# Side-chain changes in a nanobody against a bacterial TIGR04076 family protein

Target, a bacterial TIGR04076 family protein: MSEWKFDWKRFQKHNKYTDEEMKTFMNDPVRAKAAPMLFSPAILKKNMIIEVVESHGCSAGLKPGDKLVFRALGILDPSKSSPWCAQAMGEFGGIANLLQDRYAAGLDPNDSIWKYFSCMDCGPKHGWGQVIMKVYVEDEK

Starting nanobody, numbered sequentially like the target: EVQLVESGGGLVQTGDSLRLSCAASGSFISLREMAWFRQAPGKQRELVARVLGEFVVSYADFAKVRFTISRDTAKQTVYLQMSSLRPEDTAVYYCAVEIGDKLYWGQGTQVTVSS

The two are predicted to dock like this:
Amino acid sequence: MSEWKFDWKRFQKHNKYTDEEMKTFMNDPVRAKAAPMLFSPAILKKNMIIEVVESHGCSAGLKPGDKLVFRALGILDPSKSSPWCAQAMGEFGGIANLLQDRYAAGLDPNDSIWKYFSCMDCGPKHGWGQVIMKVYVEDEK
Amino acid sequence: EVQLVESGGGLVQTGDSLRLSCAASGSFISLREMAWFRQAPGKQRELVARVLGEFVVSYADFAKVRFTISRDTAKQTVYLQMSSLRPEDTAVYYCAVEIGDKLYWGQGTQVTVSS
Repeated sequence: MSEWKFDWKRFQKHNKYTDEEMKTFMNDPVRAKAAPMLFSPAILKKNMIIEVVESHGCSAGLKPGDKLVFRALGILDPSKSSPWCAQAMGEFGGIANLLQDRYAAGLDPNDSIWKYFSCMDCGPKHGWGQVIMKVYVEDEK
Repeated sequence: EVQLVESGGGLVQTGDSLRLSCAASGSFISLREMAWFRQAPGKQRELVARVLGEFVVSYADFAKVRFTISRDTAKQTVYLQMSSLRPEDTAVYYCAVEIGDKLYWGQGTQVTVSS
């Protein structure tokens, strides 16, 4: 049976790391452990889903059930995603980092206490509206 | 909507090297698992090598030393570099891509290694 192996030479070449930069990277046991995990089958075959669960006053028309699908926990798949409001996108980088960090630590990303977040809008009293979204991870289908 | 086109097969002699190419098209090809399989006459199709994303590779035992899978993301092409070829490597070599639970195949390219 063939086992998957992470190819460190390809990683160095892709990131254009010098030999010194690679040595610095590998001298951090957390990063050295995390890279093969983050580029593993466990991650590359997963989707991060951001799903609208509540919406009020949204001029962009976001409504419950609308989704964004991010392959490999970070790459937007427009063919499986709803049209989206730019003001509801501000947290996605941080959320992707959170989920990746949980995977790298061997934790289930779906057990995060930070499952819900809002768009940047403050609601009708001081802004326009508000959208509440949740994040979860599921297998690519 | 995925297309795989293999090339680079041919007739070579024992000890020769050969590089197979698989030109791939489709959404998110660079993230997907791609593989080379081979099928010798009268035998079942067998895995030779696979690559997942850009950095993760796997080889069959018979291929570990003599074959190298690689990927050029800019060209959306996967290669199989074969060296020290033997008559037992004679087969049709197929490129495959995994999308969801399914494999999609190219047409195959014939490699024949003479004594």

All structures and binding outcomes here are computed predictions, not laboratory measurements.

Mutant 1. With E54Q and V56E in the binder's CDR2, predicted affinity falls far below that of the parent sequence, initially the starting nanobody. In the parent, E54 hydrogen-bonds to target H14, and V56 packs against target W4 and F6. The mutant has no reliable pose. Placing a carboxylate against aromatic rings is plausibly costly, although neutralizing E54 may also contribute.

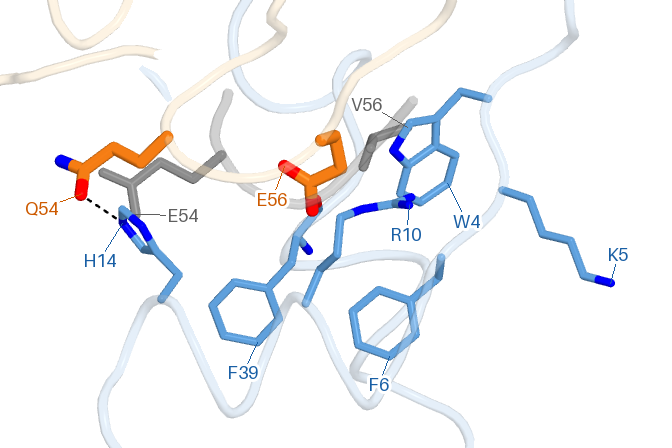
V56E and E54Q near target W4, F6 and H14, with old side chains gray, new ones orange and target residues blue. Each close-up shows one of several predicted models, with close polar atoms joined by dashes; the text goes by what most predictions agree on, which may be fewer bonds.

Mutant 2. Judged against the parent sequence, V56F with S58G confers essentially no change in predicted binding. F56 keeps target W4 and F6 and also reaches K5, P36, F39 and S40. However, G58 gives up packing on target W4, and hydrogen bonds from binder E54 to target H14 and from the framework I69 backbone to target R10 disappear. Gains and losses may cancel, and the parent stays.

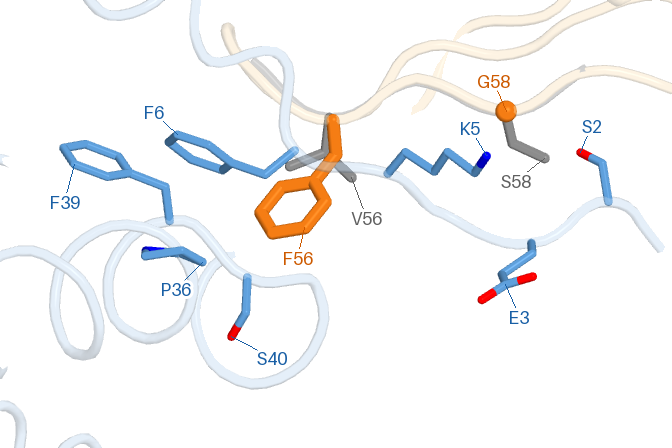
V56F and S58G near target S2, F6, P36 and F39.

Mutant 3. Following L31V and L52Y, the binder is expected to bind less tightly. L31 in CDR1 ordinarily rests on target I75, while L52 in CDR2 fits among target W4, P41, L44 and K45. No dependable complex emerges; valine may be too short, or tyrosine too bulky.

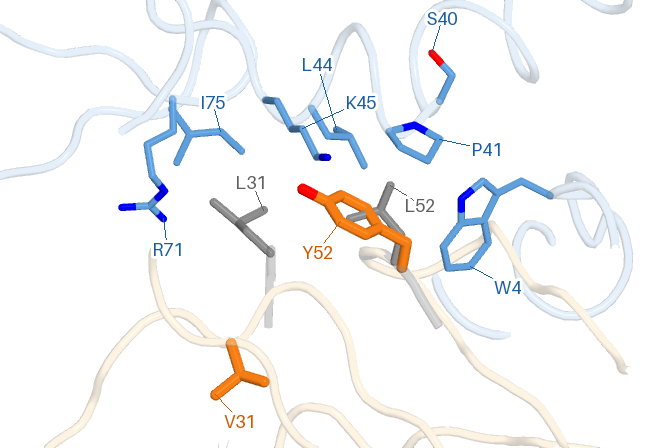
L52Y and L31V near target W4, P41, L44 and I75.

Mutant 4. After E33F and F55V, the modelled complex shows severely impaired binding. E33 in CDR1 normally forms a salt bridge with target K45. F55 in CDR2 packs against target F6, R10, F11, H14 and F39, and its backbone hydrogen-bonds to that of target D7. The mutant's pose is uncertain, but it lacks both the charge and the ring.

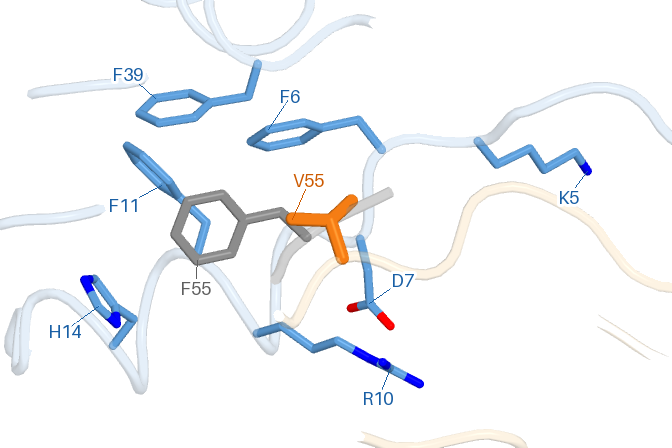
F55V overlaid on the parent's pose, near target F6, F11 and F39.

Mutant 5. R50F with F55V is predicted to be strongly unfavorable. The changes replace a CDR2 arginine lying against target W4 and again shrink F55, leaving no trustworthy pose. The recurrence suggests that valine cannot fill the aromatic site, though it is never tested alone.

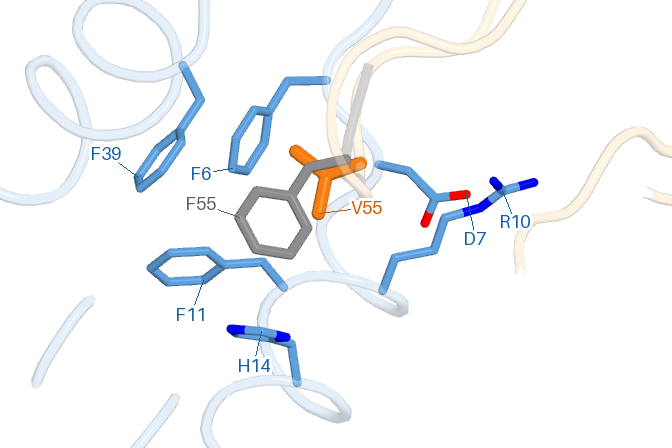
F55V overlaid on the parent's pose, near target R10, H14 and F39.

Mutant 6. In the model, V56Y with K102E appears neutral. Y56 extends beyond valine's contacts to target K5, P36, F39, S40 and P41, and hydrogen-bonds to the P36 backbone. Binder L31 gains contact with target R71, while binder I69 loses its bond to target R10. Position 102 in CDR3 makes no lasting contact with either side chain. The site seems to accept a ring without clear benefit, and the parent is retained.

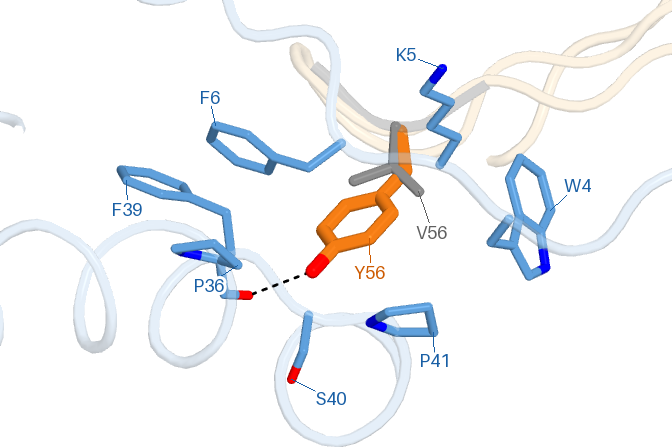
V56Y near target W4, P36, F39 and P41.

Mutant 7. With V56L and Y59K, computed affinity drops sharply relative to the parent sequence. V56 had packed on target W4 and F6, and Y59 in CDR2 had made a backbone hydrogen bond with target S2. No reliable pose remains. Since leucine preserves hydrophobicity, its branching or the loss of tyrosine may be responsible; the contacts do not settle which.

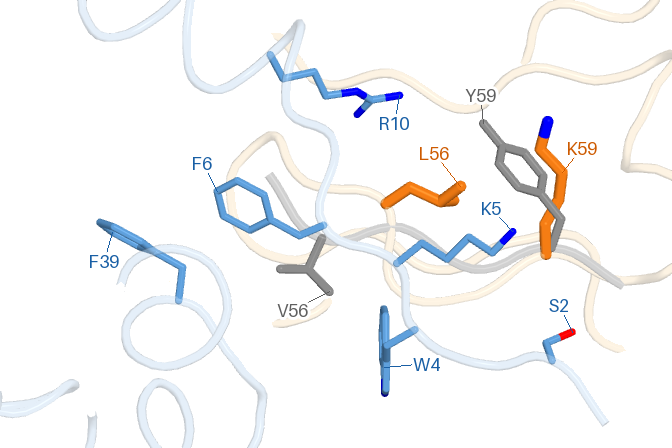
V56L and Y59K overlaid on the parent's pose, near target S2, W4 and F6.

Mutant 8. Against the parent sequence, F28Y with Y59L confers greatly diminished predicted binding. F28 in CDR1 lies against target R71, I75, L76 and D77, and the mutant cannot be placed with confidence. An added hydroxyl may fit poorly there, but replacing Y59 again raises the possibility that its ring supports CDR2.

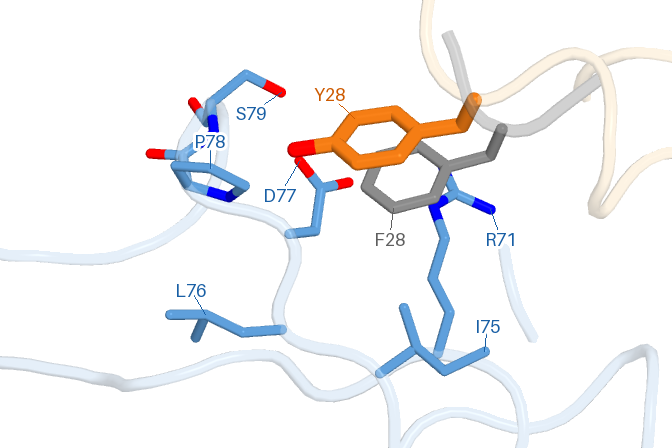
F28Y overlaid on the parent's pose, near target R71, I75 and D77.

Mutant 9. Following L52A and S58G, the binder is expected to bind far less tightly, with no dependable pose. Both original residues touch target W4. Because S58G was tolerated alongside V56F, suspicion falls on alanine, which probably leaves a gap beside target P41 and L44.

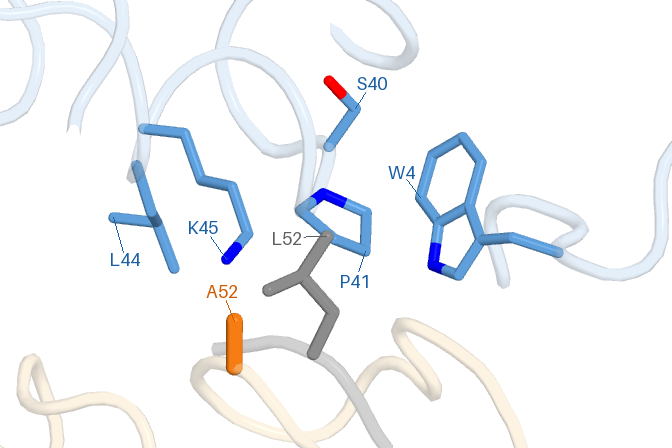
L52A near target W4, P41 and L44.

Mutant 10. After F28S and F55H, the modelled complex shows impaired binding and an uncertain pose. Serine removes the ring that rests on target I75 and L76. Histidine keeps a ring at binder position 55, but a smaller, more polar one, which may suit target F6, F11 and F39 poorly.

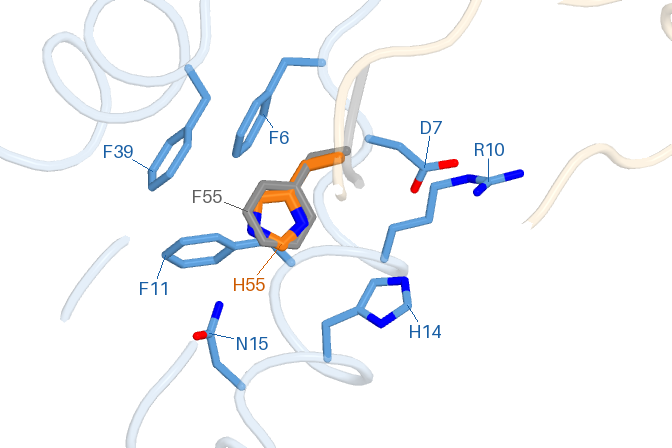
F55H near target F6, F11 and F39.

Mutant 11. F28L with V56K is computed to be strongly unfavorable, and no convincing complex forms. Leucine offers less surface to the target patch around I75, while lysine brings a charge to target W4 and F6. Together with V56E, this suggests that binder position 56 dislikes either charge, though both results involve a second change.

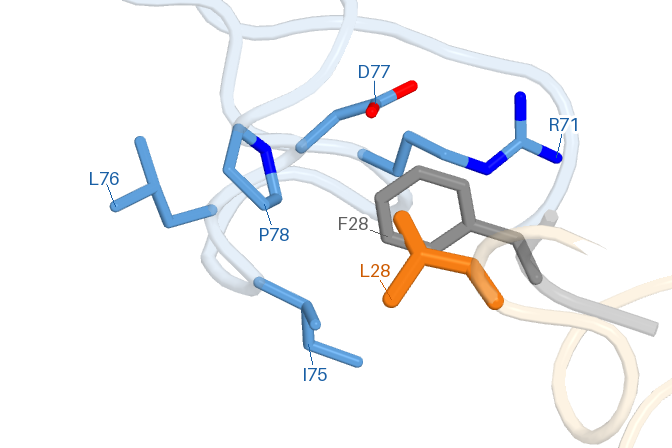
F28L near target R71, I75 and L76.

Mutant 12. In the model, R50V with Y59D appears to compromise binding severely. Valine probably cannot match arginine's reach to target W4, and aspartate replaces the tyrosine whose backbone bonds to target S2. Without a reliable pose, the two effects cannot be separated.

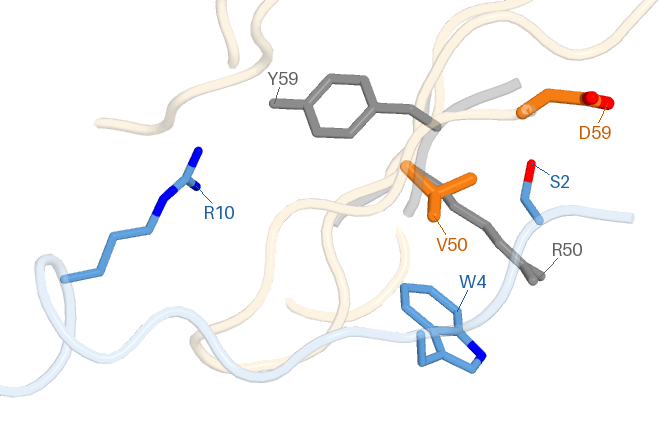
R50V and Y59D overlaid on the parent's pose, near target S2 and W4.

Mutant 13. With V56M and D101E, predicted affinity increases, and this mutant becomes the parent sequence. M56 retains target W4 and F6 and adds P36, F39 and S40, although binder I69 loses its bond to target R10. Position 101 in CDR3 has no steady contact before or after. Flexible, unbranched methionine may fit better than leucine or a rigid ring, but D101E could share the credit.

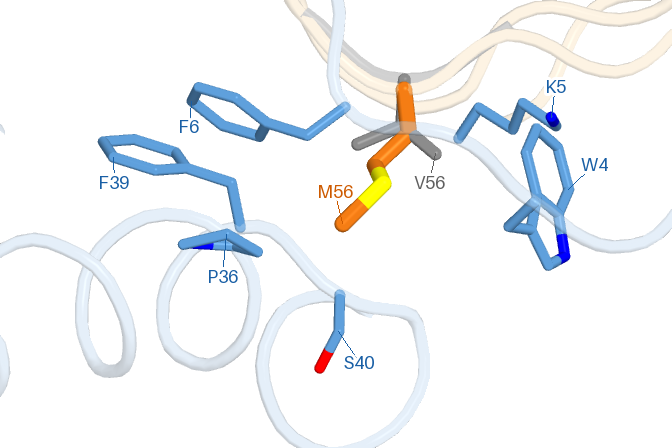
V56M near target W4, F6, P36 and F39.

Mutant 14. Judged against the new parent sequence, F28I with S58L confers diminished predicted binding. I28 only grazes target R71, where F28 packed on R71, I75 and D77. L58 packs on target S2, E3 and W4 but forfeits the serine's hydrogen bonds to S2. Binder Y59 also loses its backbone bond to S2, and binder L47 and R50 lose contact with target M1. The bulkier leucine may displace the target's N terminus.

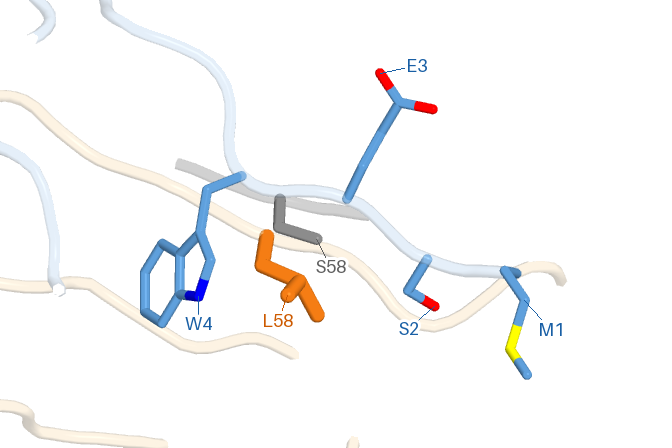
S58L near target M1, S2, E3 and W4.

Mutant 15. Following S30I and L103T, the binder is expected to bind more tightly, and both changes enter the parent sequence. S30 in CDR1 had no steady partner, whereas I30 packs on target I75 and makes a backbone hydrogen bond with target R71. Binder R32 gains packing on R71, while F28 leaves the interface and E54 loses its hydrogen bond to target H14. Position 103 in CDR3 makes no lasting contact either way, so the new hydrophobic pairing is the likelier, though unproven, cause.

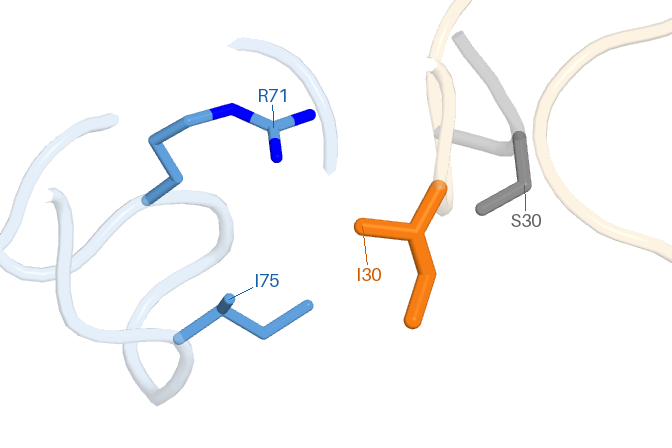
S30I near target R71 and I75.

Mutant 16. After F55L and E101I, the modelled complex shows greatly impaired binding and no dependable pose. E101 only brushes target E140 and K141 in the parent, whereas F55 sits among target F6, F11 and F39. Hydrophobicity alone therefore seems insufficient at position 55, although E101I may contribute.

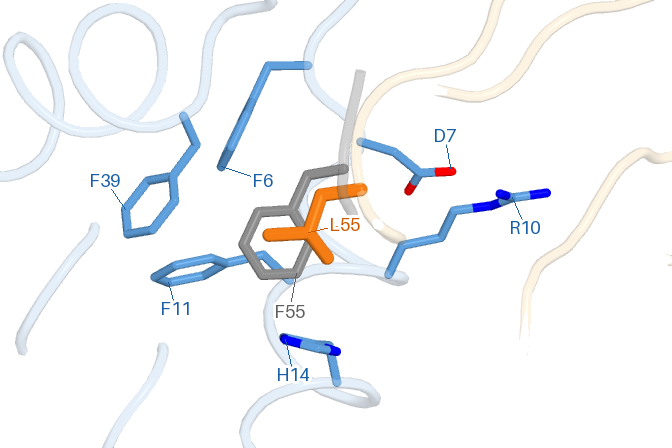
F55L near target F6, F11, H14 and F39.

Mutant 17. F28S with E54D is predicted to be favorable, and both changes are kept. F28 no longer holds a steady contact, and neither does S28, so the ring may have become dispensable once I30 covered target I75. D54 merely skims target R10 and H14, where E54 packed on H14. These contacts do not explain the gain.

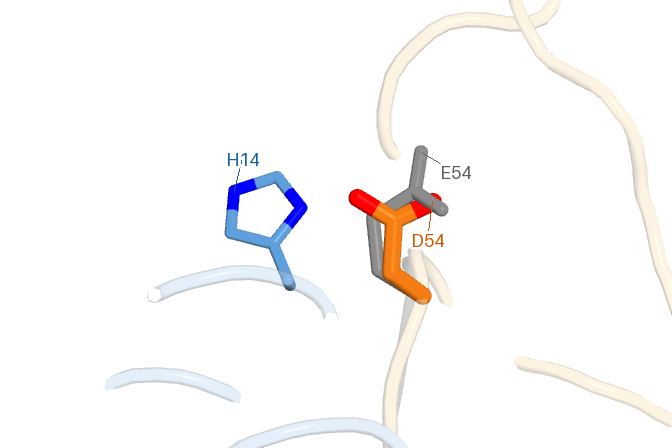
E54D near target H14.

Mutant 17 is the best design overall and is predicted, with a confidently modelled interface, to bind far better than the starting nanobody. It carries F28S, S30I, E54D, V56M, D101E and L103T.

Final nanobody: EVQLVESGGGLVQTGDSLRLSCAASGSSIILREMAWFRQAPGKQRELVARVLGDFMVSYADFAKVRFTISRDTAKQTVYLQMSSLRPEDTAVYYCAVEIGEKTYWGQGTQVTVSS

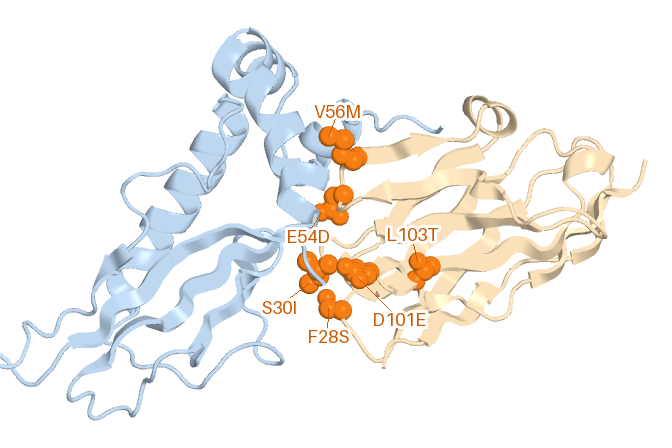
The final complex, with the target pale blue, the binder pale orange and changed side chains as orange spheres.

The predictions favor a hydrophobic CDR2 against the target's aromatic residues. Binder F55 fills the site formed by target F6, F11 and F39, L52 fits among target W4, P41 and L44, and flexible M56 spans target W4, F6, P36 and F39. The backbones of binder F55 and V57 pair with target D7 and K5. Around this core, the models favor keeping R50 and a small residue at 58 beside target W4, and tyrosine at 59. Acidic binder E33 and E98 pair with target K45, and binder R32 with target E140. In CDR1, I30 and L31 supply aliphatic cover for target I75, after which F28 appears unnecessary.

The predictions argue against replacing F55, shrinking or enlarging L52, placing a charge at 56, adding bulk at 58, or replacing R50 or Y59. Because every mutant carries two changes, each of these preferences remains an inference.